Side-chain replacements in a nanobody against a Paenibacillaceae transcriptional regulator

The target is a transcriptional regulator from Paenibacillaceae, possibly a single domain of it: MTVILKPGVLDNLRNDMKMNDQEFSEFIGVSRSQLWRAKLPAVDKRFSLGKDFIAKVLAAFPNRTFEDIFFLDKVSHVCDKEISA

The starting nanobody, numbered sequentially along its chain, is: QVQLQESGGGLVQTGGSLRLSCKASGRTVRVKILAWSRQAPGKQREFVASIHRFEDITYYSGSVKGRFTVSRDNAKETVYLQMNDLKPEDSAVYYCAASTRTGELTLPSDYDYWGRGTQVTVSS

Computed backbone of the complex, before any changes:
Amino acid sequence: MTVILKPGVLDNLRNDMKMNDQEFSEFIGVSRSQLWRAKLPAVDKRFSLGKDFIAKVLAAFPNRTFEDIFFLDKVSHVCDKEISA
Amino acid sequence: QVQLQESGGGLVQTGGSLRLSCKASGRTVRVKILAWSRQAPGKQREFVASIHRFEDITYYSGSVKGRFTVSRDNAKETVYLQMNDLKPEDSAVYYCAASTRTGELTLPSDYDYWGRGTQVTVSS
Repeated sequence: MTVILKPGVLDNLRNDMKMNDQEFSEFIGVSRSQLWRAKLPAVDKRFSLGKDFIAKVLAAFPNRTFEDIFFLDKVSHVCDKEISA
Repeated sequence: QVQLQESGGGLVQTGGSLRLSCKASGRTVRVKILAWSRQAPGKQREFVASIHRFEDITYYSGSVKGRFTVSRDNAKETVYLQMNDLKPEDSAVYYCAASTRTGELTLPSDYDYWGRGTQVTVSS
């Protein structure tokens, strides 16, 4: 079981706020890299979405619940090989 | 890097109304909450009201609840404080403040940026 972003929800929030990716990552309190990794398909080896990211997103949008932004997905990483950068 | 500029203060009679404005400028992207505090002579600065920048969440101190309304216009990067049924004890310098954190932030140390303040005087 893997927590993933609901498609388009964060992008819609960013657009409603008139922010680019840099501004949006700063607003949430994550790096652009963390934001980009969280948006990858769960099967991508570079995918990353952990509890710290979830907490920061929910803190940035206190009127929204976990289920508004995320859901549990049964698919995880397809290949577990480690690749640097 | 955030500048806050209050306006709208002045002299008003007991029972009157006044609307304060706070314009935010500079690097406001990390600002999540804007708030009003006030300080009367010889008293500590006290929390008045706060509003979340992008969520529909407001907080009020008990002394102003029901009489004051905080609101925002994000397109203008401005927060307002509508003050109704004003009393002499509302006389103070009113300060706008901004925080990069969320929550019910009622202490001065919860806020990272402050304006210069605007005087509100309520006469008998």

All structures and changes in binding described here are predicted by computation, and none is measured.

The first design makes the replacement E55Y in CDR2, where the nanobody's Glu55 lies against the target's Phe61, Pro62 and Asn63. It ranks far lower than its parent, the starting sequence, and cannot be placed reliably on the target. A bulky, neutral ring probably suits this target loop less well than a slim acidic side chain.

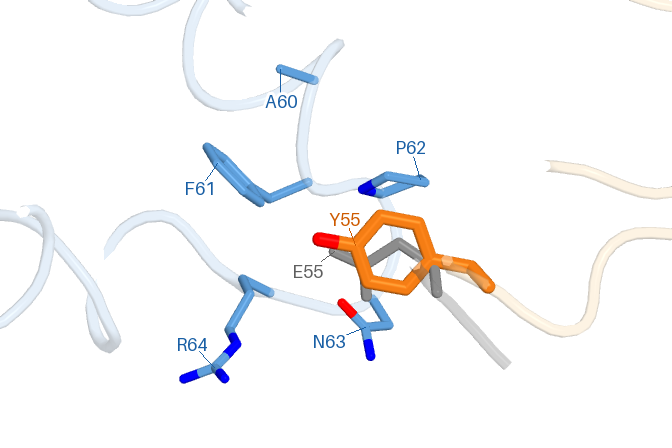
E55Y beside target residues Ala60 to Arg64, with the old side chain in gray, the new one in orange and the target's residues in blue. Dashes in these pictures mark polar contacts in a single prediction; the discussion ignores those that don't recur across predictions.

V29I adds one carbon to Val29 of CDR1, which touches the target's Met19, Glu23 and Glu26. The design comes out far behind in the prediction, with no dependable binding position. Even so conservative a replacement can matter, perhaps because valine already fills the available space.

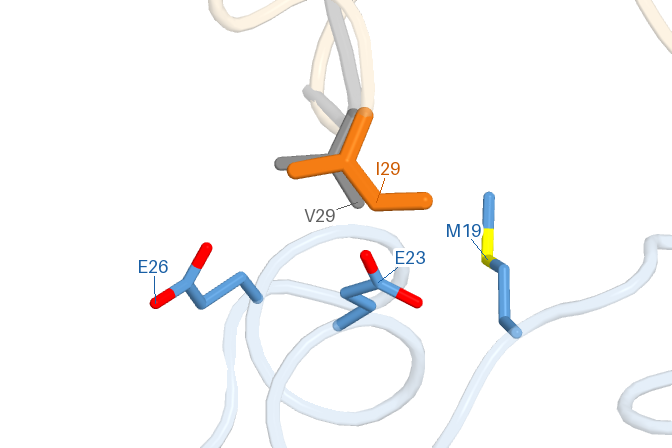
V29I, overlaid on the parent's pose, with the target's Met19, Glu23 and Glu26.

F54Y/D112A changes two loops. In CDR2, Phe54 rests on the target's Met17, Met19 and Phe27, while Asp112 in CDR3 makes no steady contact. The pair ranks far lower, and its placement is uncertain. A hydroxyl may be unwelcome on so hydrophobic a patch, but this design cannot separate that cost from the loss of the aspartate.

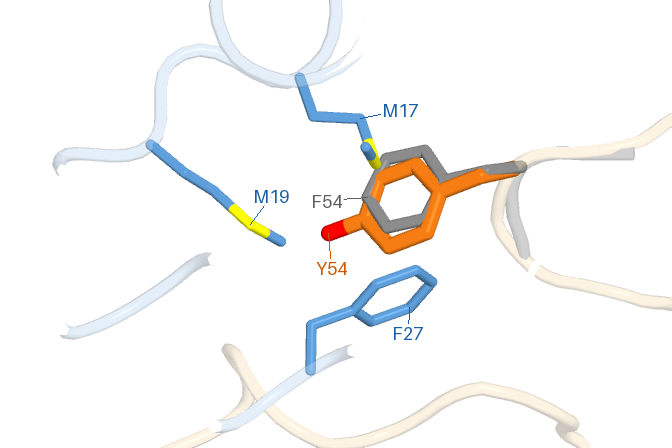
F54Y with the target's Met17, Met19 and Phe27.

In I33T/T102A, the CDR1 residue Ile33 has no regular contact with the target, and the CDR3 residue Thr102 hydrogen-bonds to the backbone of the target's Ala59. This design ranks higher and becomes the parent. Thr33 also stays off the target, while Ala102 gives up the hydrogen bond and sits against the target's Pro62.

Elsewhere, the nanobody's Arg30 gains a salt bridge to Glu26, and its His52 a hydrogen bond to the backbone of Ala60. Its Glu55 leaves Pro62 and bonds to the backbone of Asn63. The loops may settle more closely onto the target, though neither replacement can be credited alone.

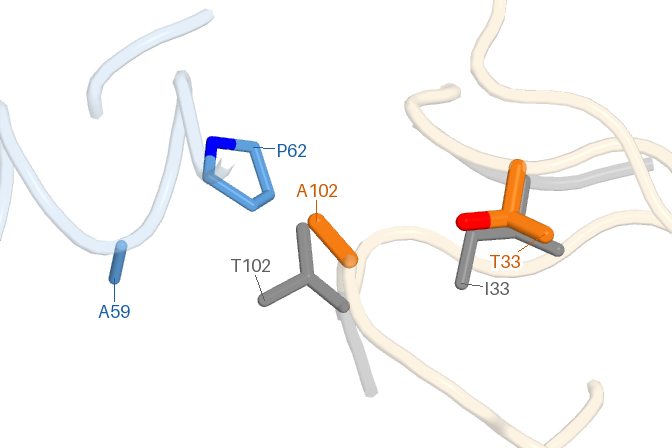
T102A and I33T with the target's Ala59 and Pro62.

F54V puts a small branched side chain in place of the ring that covers the target's Met17, Met19 and Phe27. The prediction leaves it far behind the parent and finds no convincing complex. Valine is hydrophobic too, so the likely problem is reach and shape: methionines mould well around a flat ring, which valine cannot supply.

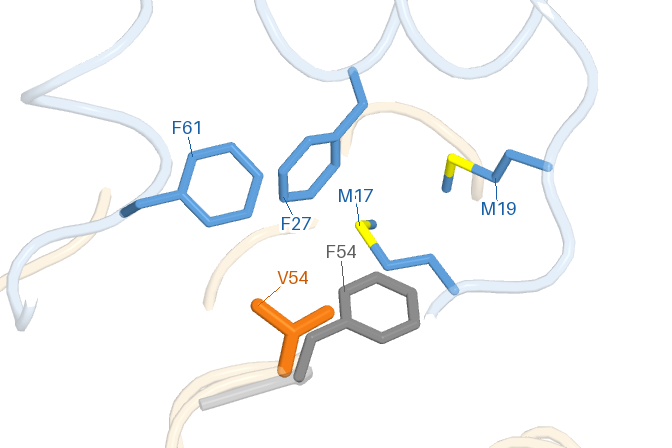
F54V with the target's Met17, Met19, Phe27 and Phe61.

R53G removes the side chain of Arg53, a CDR2 residue with no lasting target contact. The result ranks far lower, with an unresolved binding position. Contacts do not explain this. Glycine allows the backbone more freedom, so it may loosen the loop that presents the neighbouring Phe54 and Glu55.

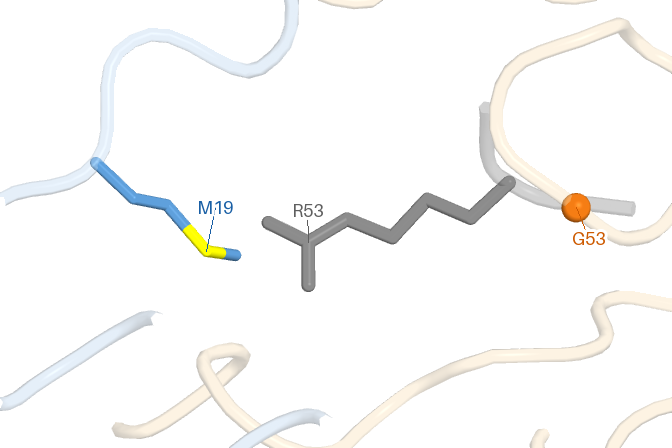
R53G, overlaid on the parent's pose, with the target's Met19.

V29F/I57P alters Val29, which in this parent touches the target's Glu23 and Glu26, and Ile57 of CDR2, which lies on the target's Pro62 and Asn63. The design comes out far behind, and no trustworthy arrangement emerges. Crowding at position 29 would agree with V29I, but proline also restricts the backbone and removes an amide hydrogen, so either change could be responsible.

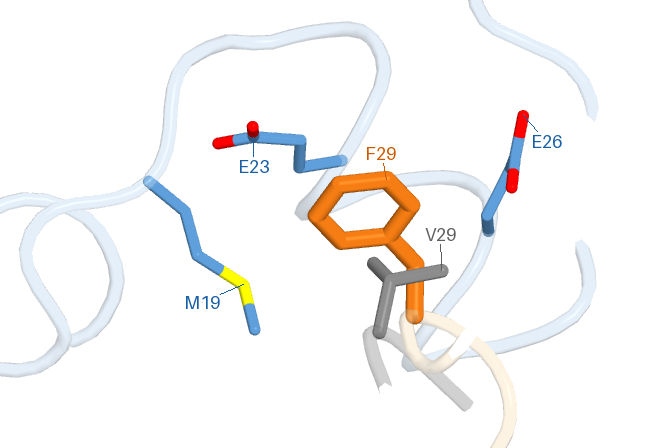
V29F with the target's Met19, Glu23 and Glu26.

D112A now appears alone, removing a CDR3 carboxylate that has no steady partner on the target. It ranks far lower and lacks a well-defined pose. The interface offers no explanation, although the aspartate might support the shape of CDR3. This replacement could therefore have been enough to account for the earlier F54Y/D112A result.

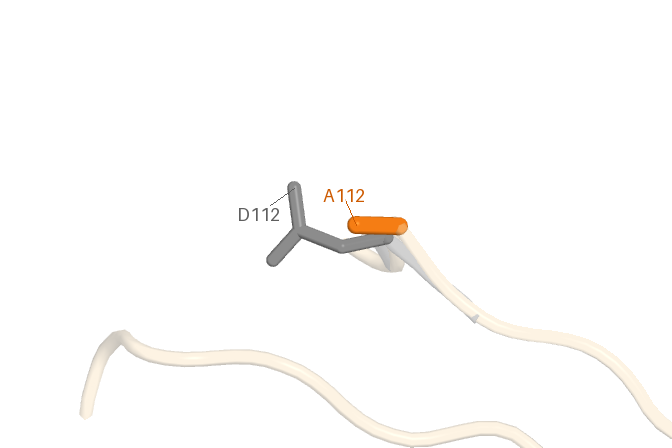
D112A, overlaid on the parent's pose, with no target residue near enough to be drawn.

R30K exchanges one positive side chain for another in CDR1, where Arg30 touches the target's Glu26 and forms a salt bridge with it. The design ranks about level with the parent, which stays in place. Lys30 still touches Glu26, but without the bridge. That particular ion pair seems to add little, at least while a long positive side chain remains nearby.

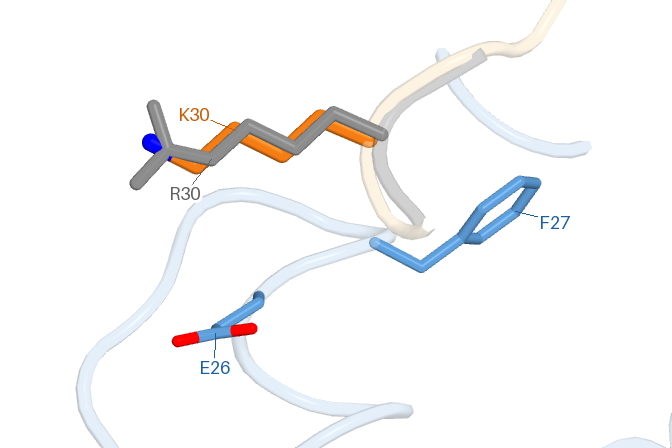
R30K with the target's Glu26 and Phe27.

F54Y/E55D changes adjacent CDR2 residues. Phe54 covers the target's Met17, Met19 and Phe27. Glu55, in this parent, touches the target's Phe61 and Asn63, bonds to the Asn63 backbone and forms a salt bridge with Arg64. The prediction puts the pair far behind, without a reliable docking position. Aspartate keeps the charge but is one carbon shorter and may not reach both polar partners, though the tyrosine could also be to blame.

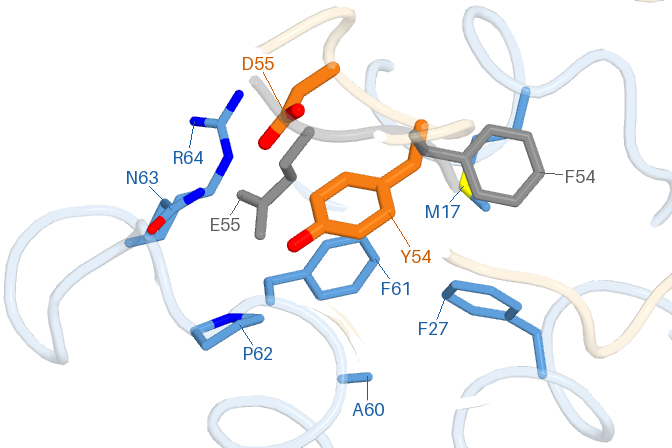
F54Y and E55D with the target's Met17, Phe27 and Ala60 to Arg64.

R27N/E55R replaces Arg27 of CDR1, which here only grazes the target's Glu26, and Glu55, the partner of the target's Asn63 and Arg64. This design ranks far lower, and its position on the target is uncertain. Arginine at 55 would bring a positive charge toward Arg64, making repulsion a plausible cause. The share due to Asn27 is unknown.

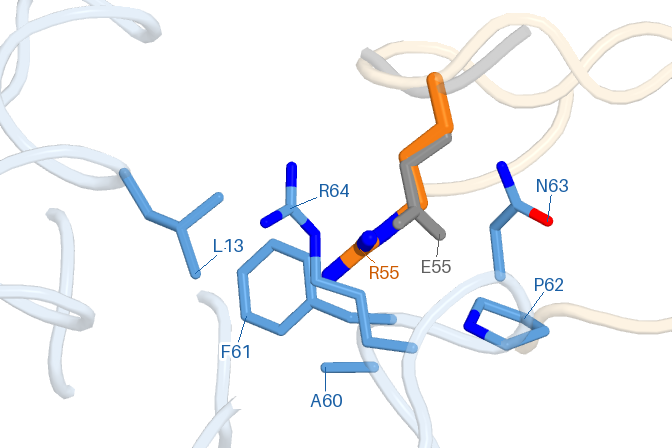
E55R, overlaid on the parent's pose, with the target's Leu13 and Ala60 to Arg64.

K32R/F54Y involves two residues that meet the target's Phe27. Lys32 of CDR1 bonds to its backbone and lies against both it and the target's Ala60, while Phe54 spans Phe27, Met17 and Met19. The combination comes out far behind in the prediction, with no settled complex. Both side chains grow and may crowd the same small area, but their effects cannot be separated.

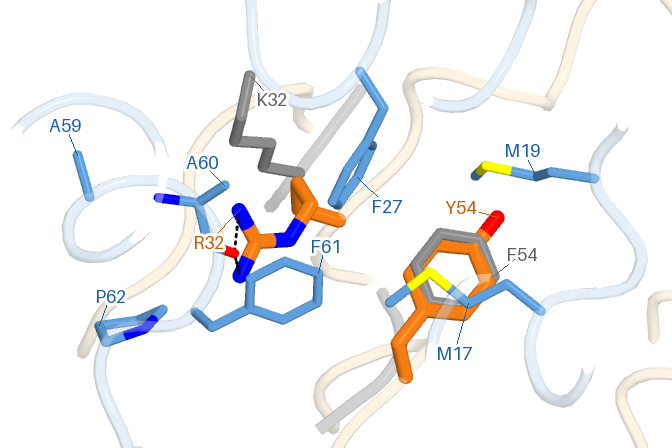
K32R and F54Y with the target's Met17, Met19, Phe27 and Ala59 to Pro62.

K32G/I57V shrinks two side chains: Lys32, which engages the target's Phe27 and Ala60, and Ile57, which covers its Pro62 and Asn63. The ranking is essentially unchanged, so the parent is kept. Gly32 only brushes Phe27, Val57 retains just Pro62, and the nanobody shifts.

Its Val29 and Arg30 lose their contacts with the target's Glu23 and Glu26, while its His52 and Ala102 move onto Phe27, Ala102 adding a hydrogen bond between the two backbones. The new contacts appear to offset the lost ones, a reminder that equal ranks can conceal different interfaces.

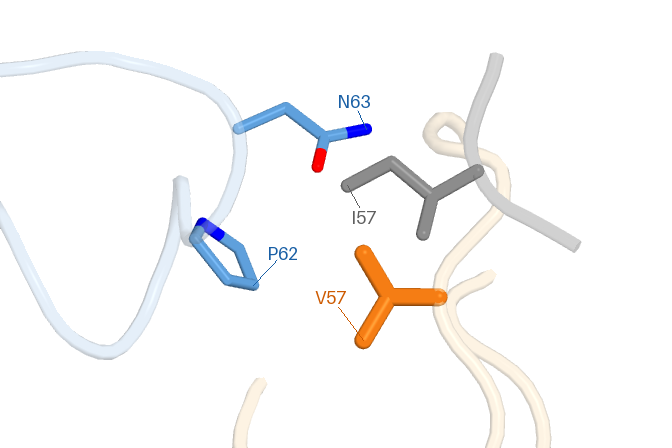
I57V with the target's Pro62 and Asn63.

V31I/E104R enlarges Val31 of CDR1, in slight contact with the target's Phe27, and reverses the charge of Glu104, a CDR3 residue with no steady contact. The design comes out ahead and is the new parent. Ile31 still only skims Phe27, and Arg104 finds no regular partner, so contacts do not account for the gain. Better packing within CDR1 or a more favorable overall charge are possibilities, neither tested alone.

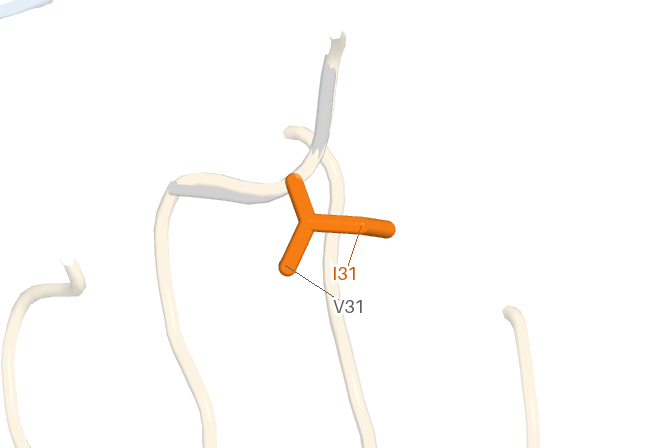
V31I, with no target residue near enough to be drawn.

F54L/E55I puts aliphatic side chains in place of Phe54, on the target's Met17, Met19 and Phe27, and Glu55, which bonds to its Asn63 and Arg64. It ranks far lower, and the model cannot place it with confidence. Leucine lacks the flat aromatic face and isoleucine cannot form a salt bridge, so the design probably weakens one or both of these anchors.

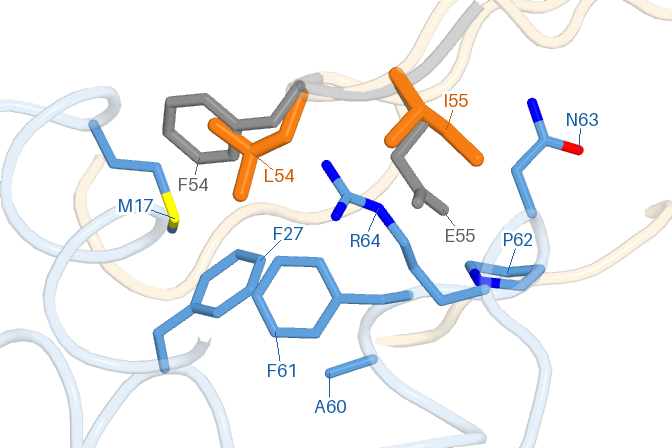
E55I and F54L, overlaid on the parent's pose, with the target's Met17, Phe27 and Ala60 to Arg64.

F54Y/L107S pairs tyrosine at the position facing the target's Met17, Met19 and Phe27 with a change at Leu107, a CDR3 residue that makes no consistent contact. The design comes out behind the parent. This time the complex remains defined: Tyr54 touches the same three residues, and Ser107 stays off the target. Tyrosine can thus fit, though its hydroxyl may be costly to bury. An effect of Ser107 cannot be excluded.

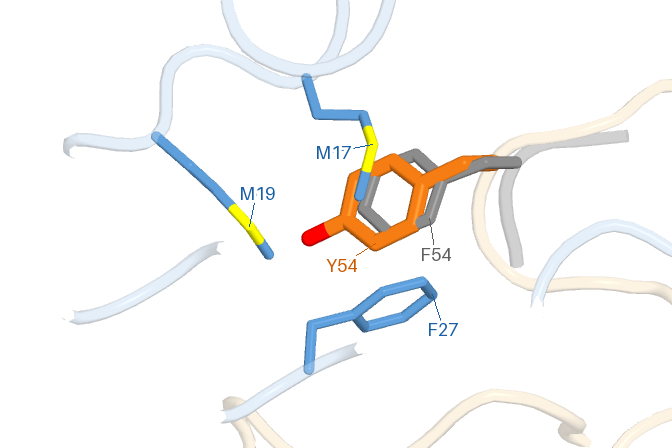
F54Y with the target's Met17, Met19 and Phe27.

R27S/I31Y changes two CDR1 residues. In this parent, Arg27 forms a salt bridge with the target's Glu26, and Ile31 lightly touches the target's Phe27. The pair ranks far lower and yields no credible binding position. Serine cannot keep the ion pair, and tyrosine may be too large for the loop to accommodate; either could explain the drop.

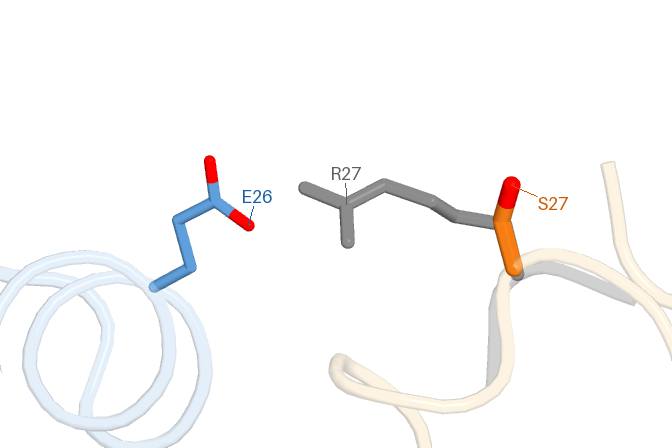
R27S with the target's Glu26.

F54W/I57S enlarges the ring that rests on the target's Met17, Met19 and Phe27 and shortens Ile57, which lies across its Pro62 and Asn63. In the prediction, this design comes out far behind. Trp54 keeps all three partners, whereas Ser57 hardly reaches its two. Lost packing at position 57 is a plausible cause, although tryptophan may also fit less well while touching the same residues.

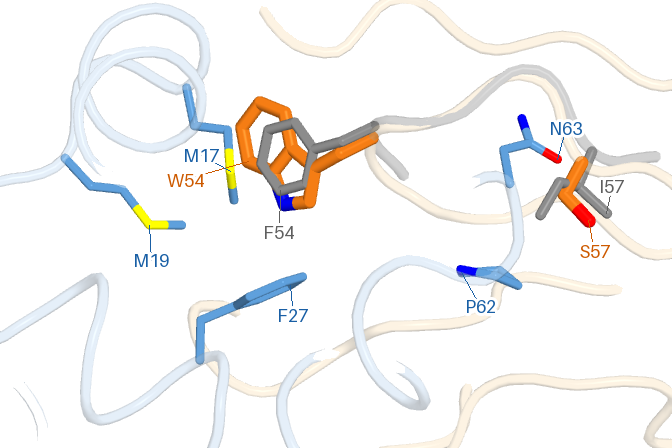
F54W and I57S with the target's Met17, Met19, Phe27, Pro62 and Asn63.

I57Y, on its own, sets an aromatic ring where Ile57 meets the target's Pro62 and Asn63. The design ranks far higher and is carried forward. Tyr57 touches the same two residues, so the gain probably lies in the quality of the contact. Aromatic rings stack well against proline, and tyrosine offers a broader face to this loop than isoleucine does.

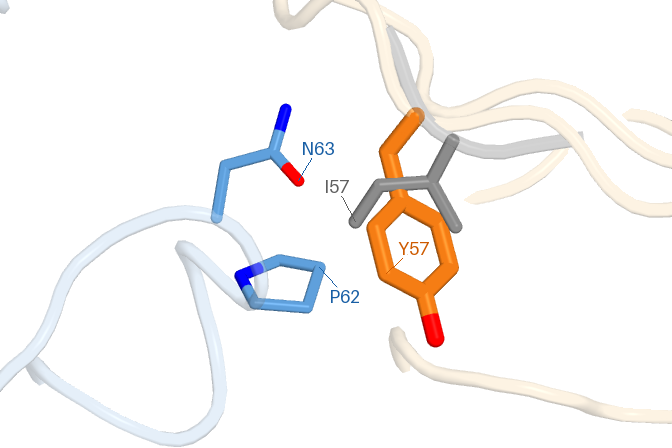
I57Y with the target's Pro62 and Asn63.

The best design overall carries V31I/I33T/I57Y/T102A/E104R. It ranks far higher than the starting nanobody, and its interface is modelled with confidence. Its sequence is: QVQLQESGGGLVQTGGSLRLSCKASGRTVRIKTLAWSRQAPGKQREFVASIHRFEDYTYYSGSVKGRFTVSRDNAKETVYLQMNDLKPEDSAVYYCAASTRAGRLTLPSDYDYWGRGTQVTVSS

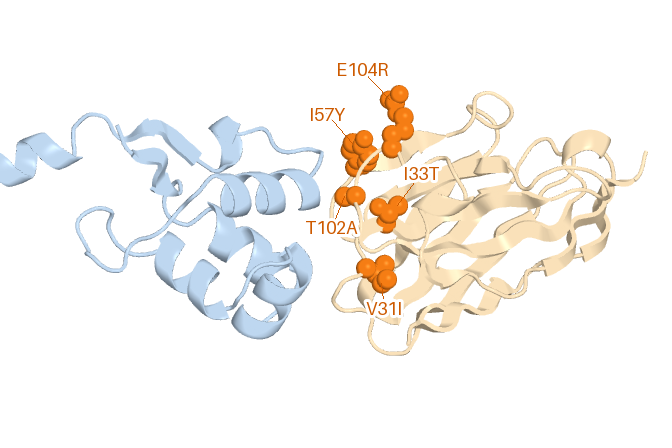
The whole final complex, with the target in pale blue, the nanobody in pale orange and the side chains that differ from the start as orange spheres.

Against this target, the predictions favor an interface centred on CDR2. Phenylalanine at nanobody position 54 suits the hydrophobic patch of Met17, Met19 and Phe27, and every design with another residue there ranks lower, though only valine is tried alone. The target loop from Phe61 to Arg64 favors glutamate at 55, which reaches the Asn63 backbone and Arg64, and tyrosine at 57, against Pro62 and Asn63. Around these, the nanobody's His52 bonds to the backbone of Ala60, its Asp56 makes a backbone hydrogen bond to Asn63, and its small Ala102 touches Pro62.

Along the target helix bearing Glu23, Glu26 and Phe27, the predictions favor a compact valine at 29 and accept either arginine or lysine at 30. Lys32 holds the Phe27 backbone, but can be given up in a shifted pose. They argue against enlarging position 29, shrinking the ring at 54 or replacing the glutamate at 55. They also favor keeping Arg53 and Asp112, which matter to the predicted binding despite having no steady contact with the target.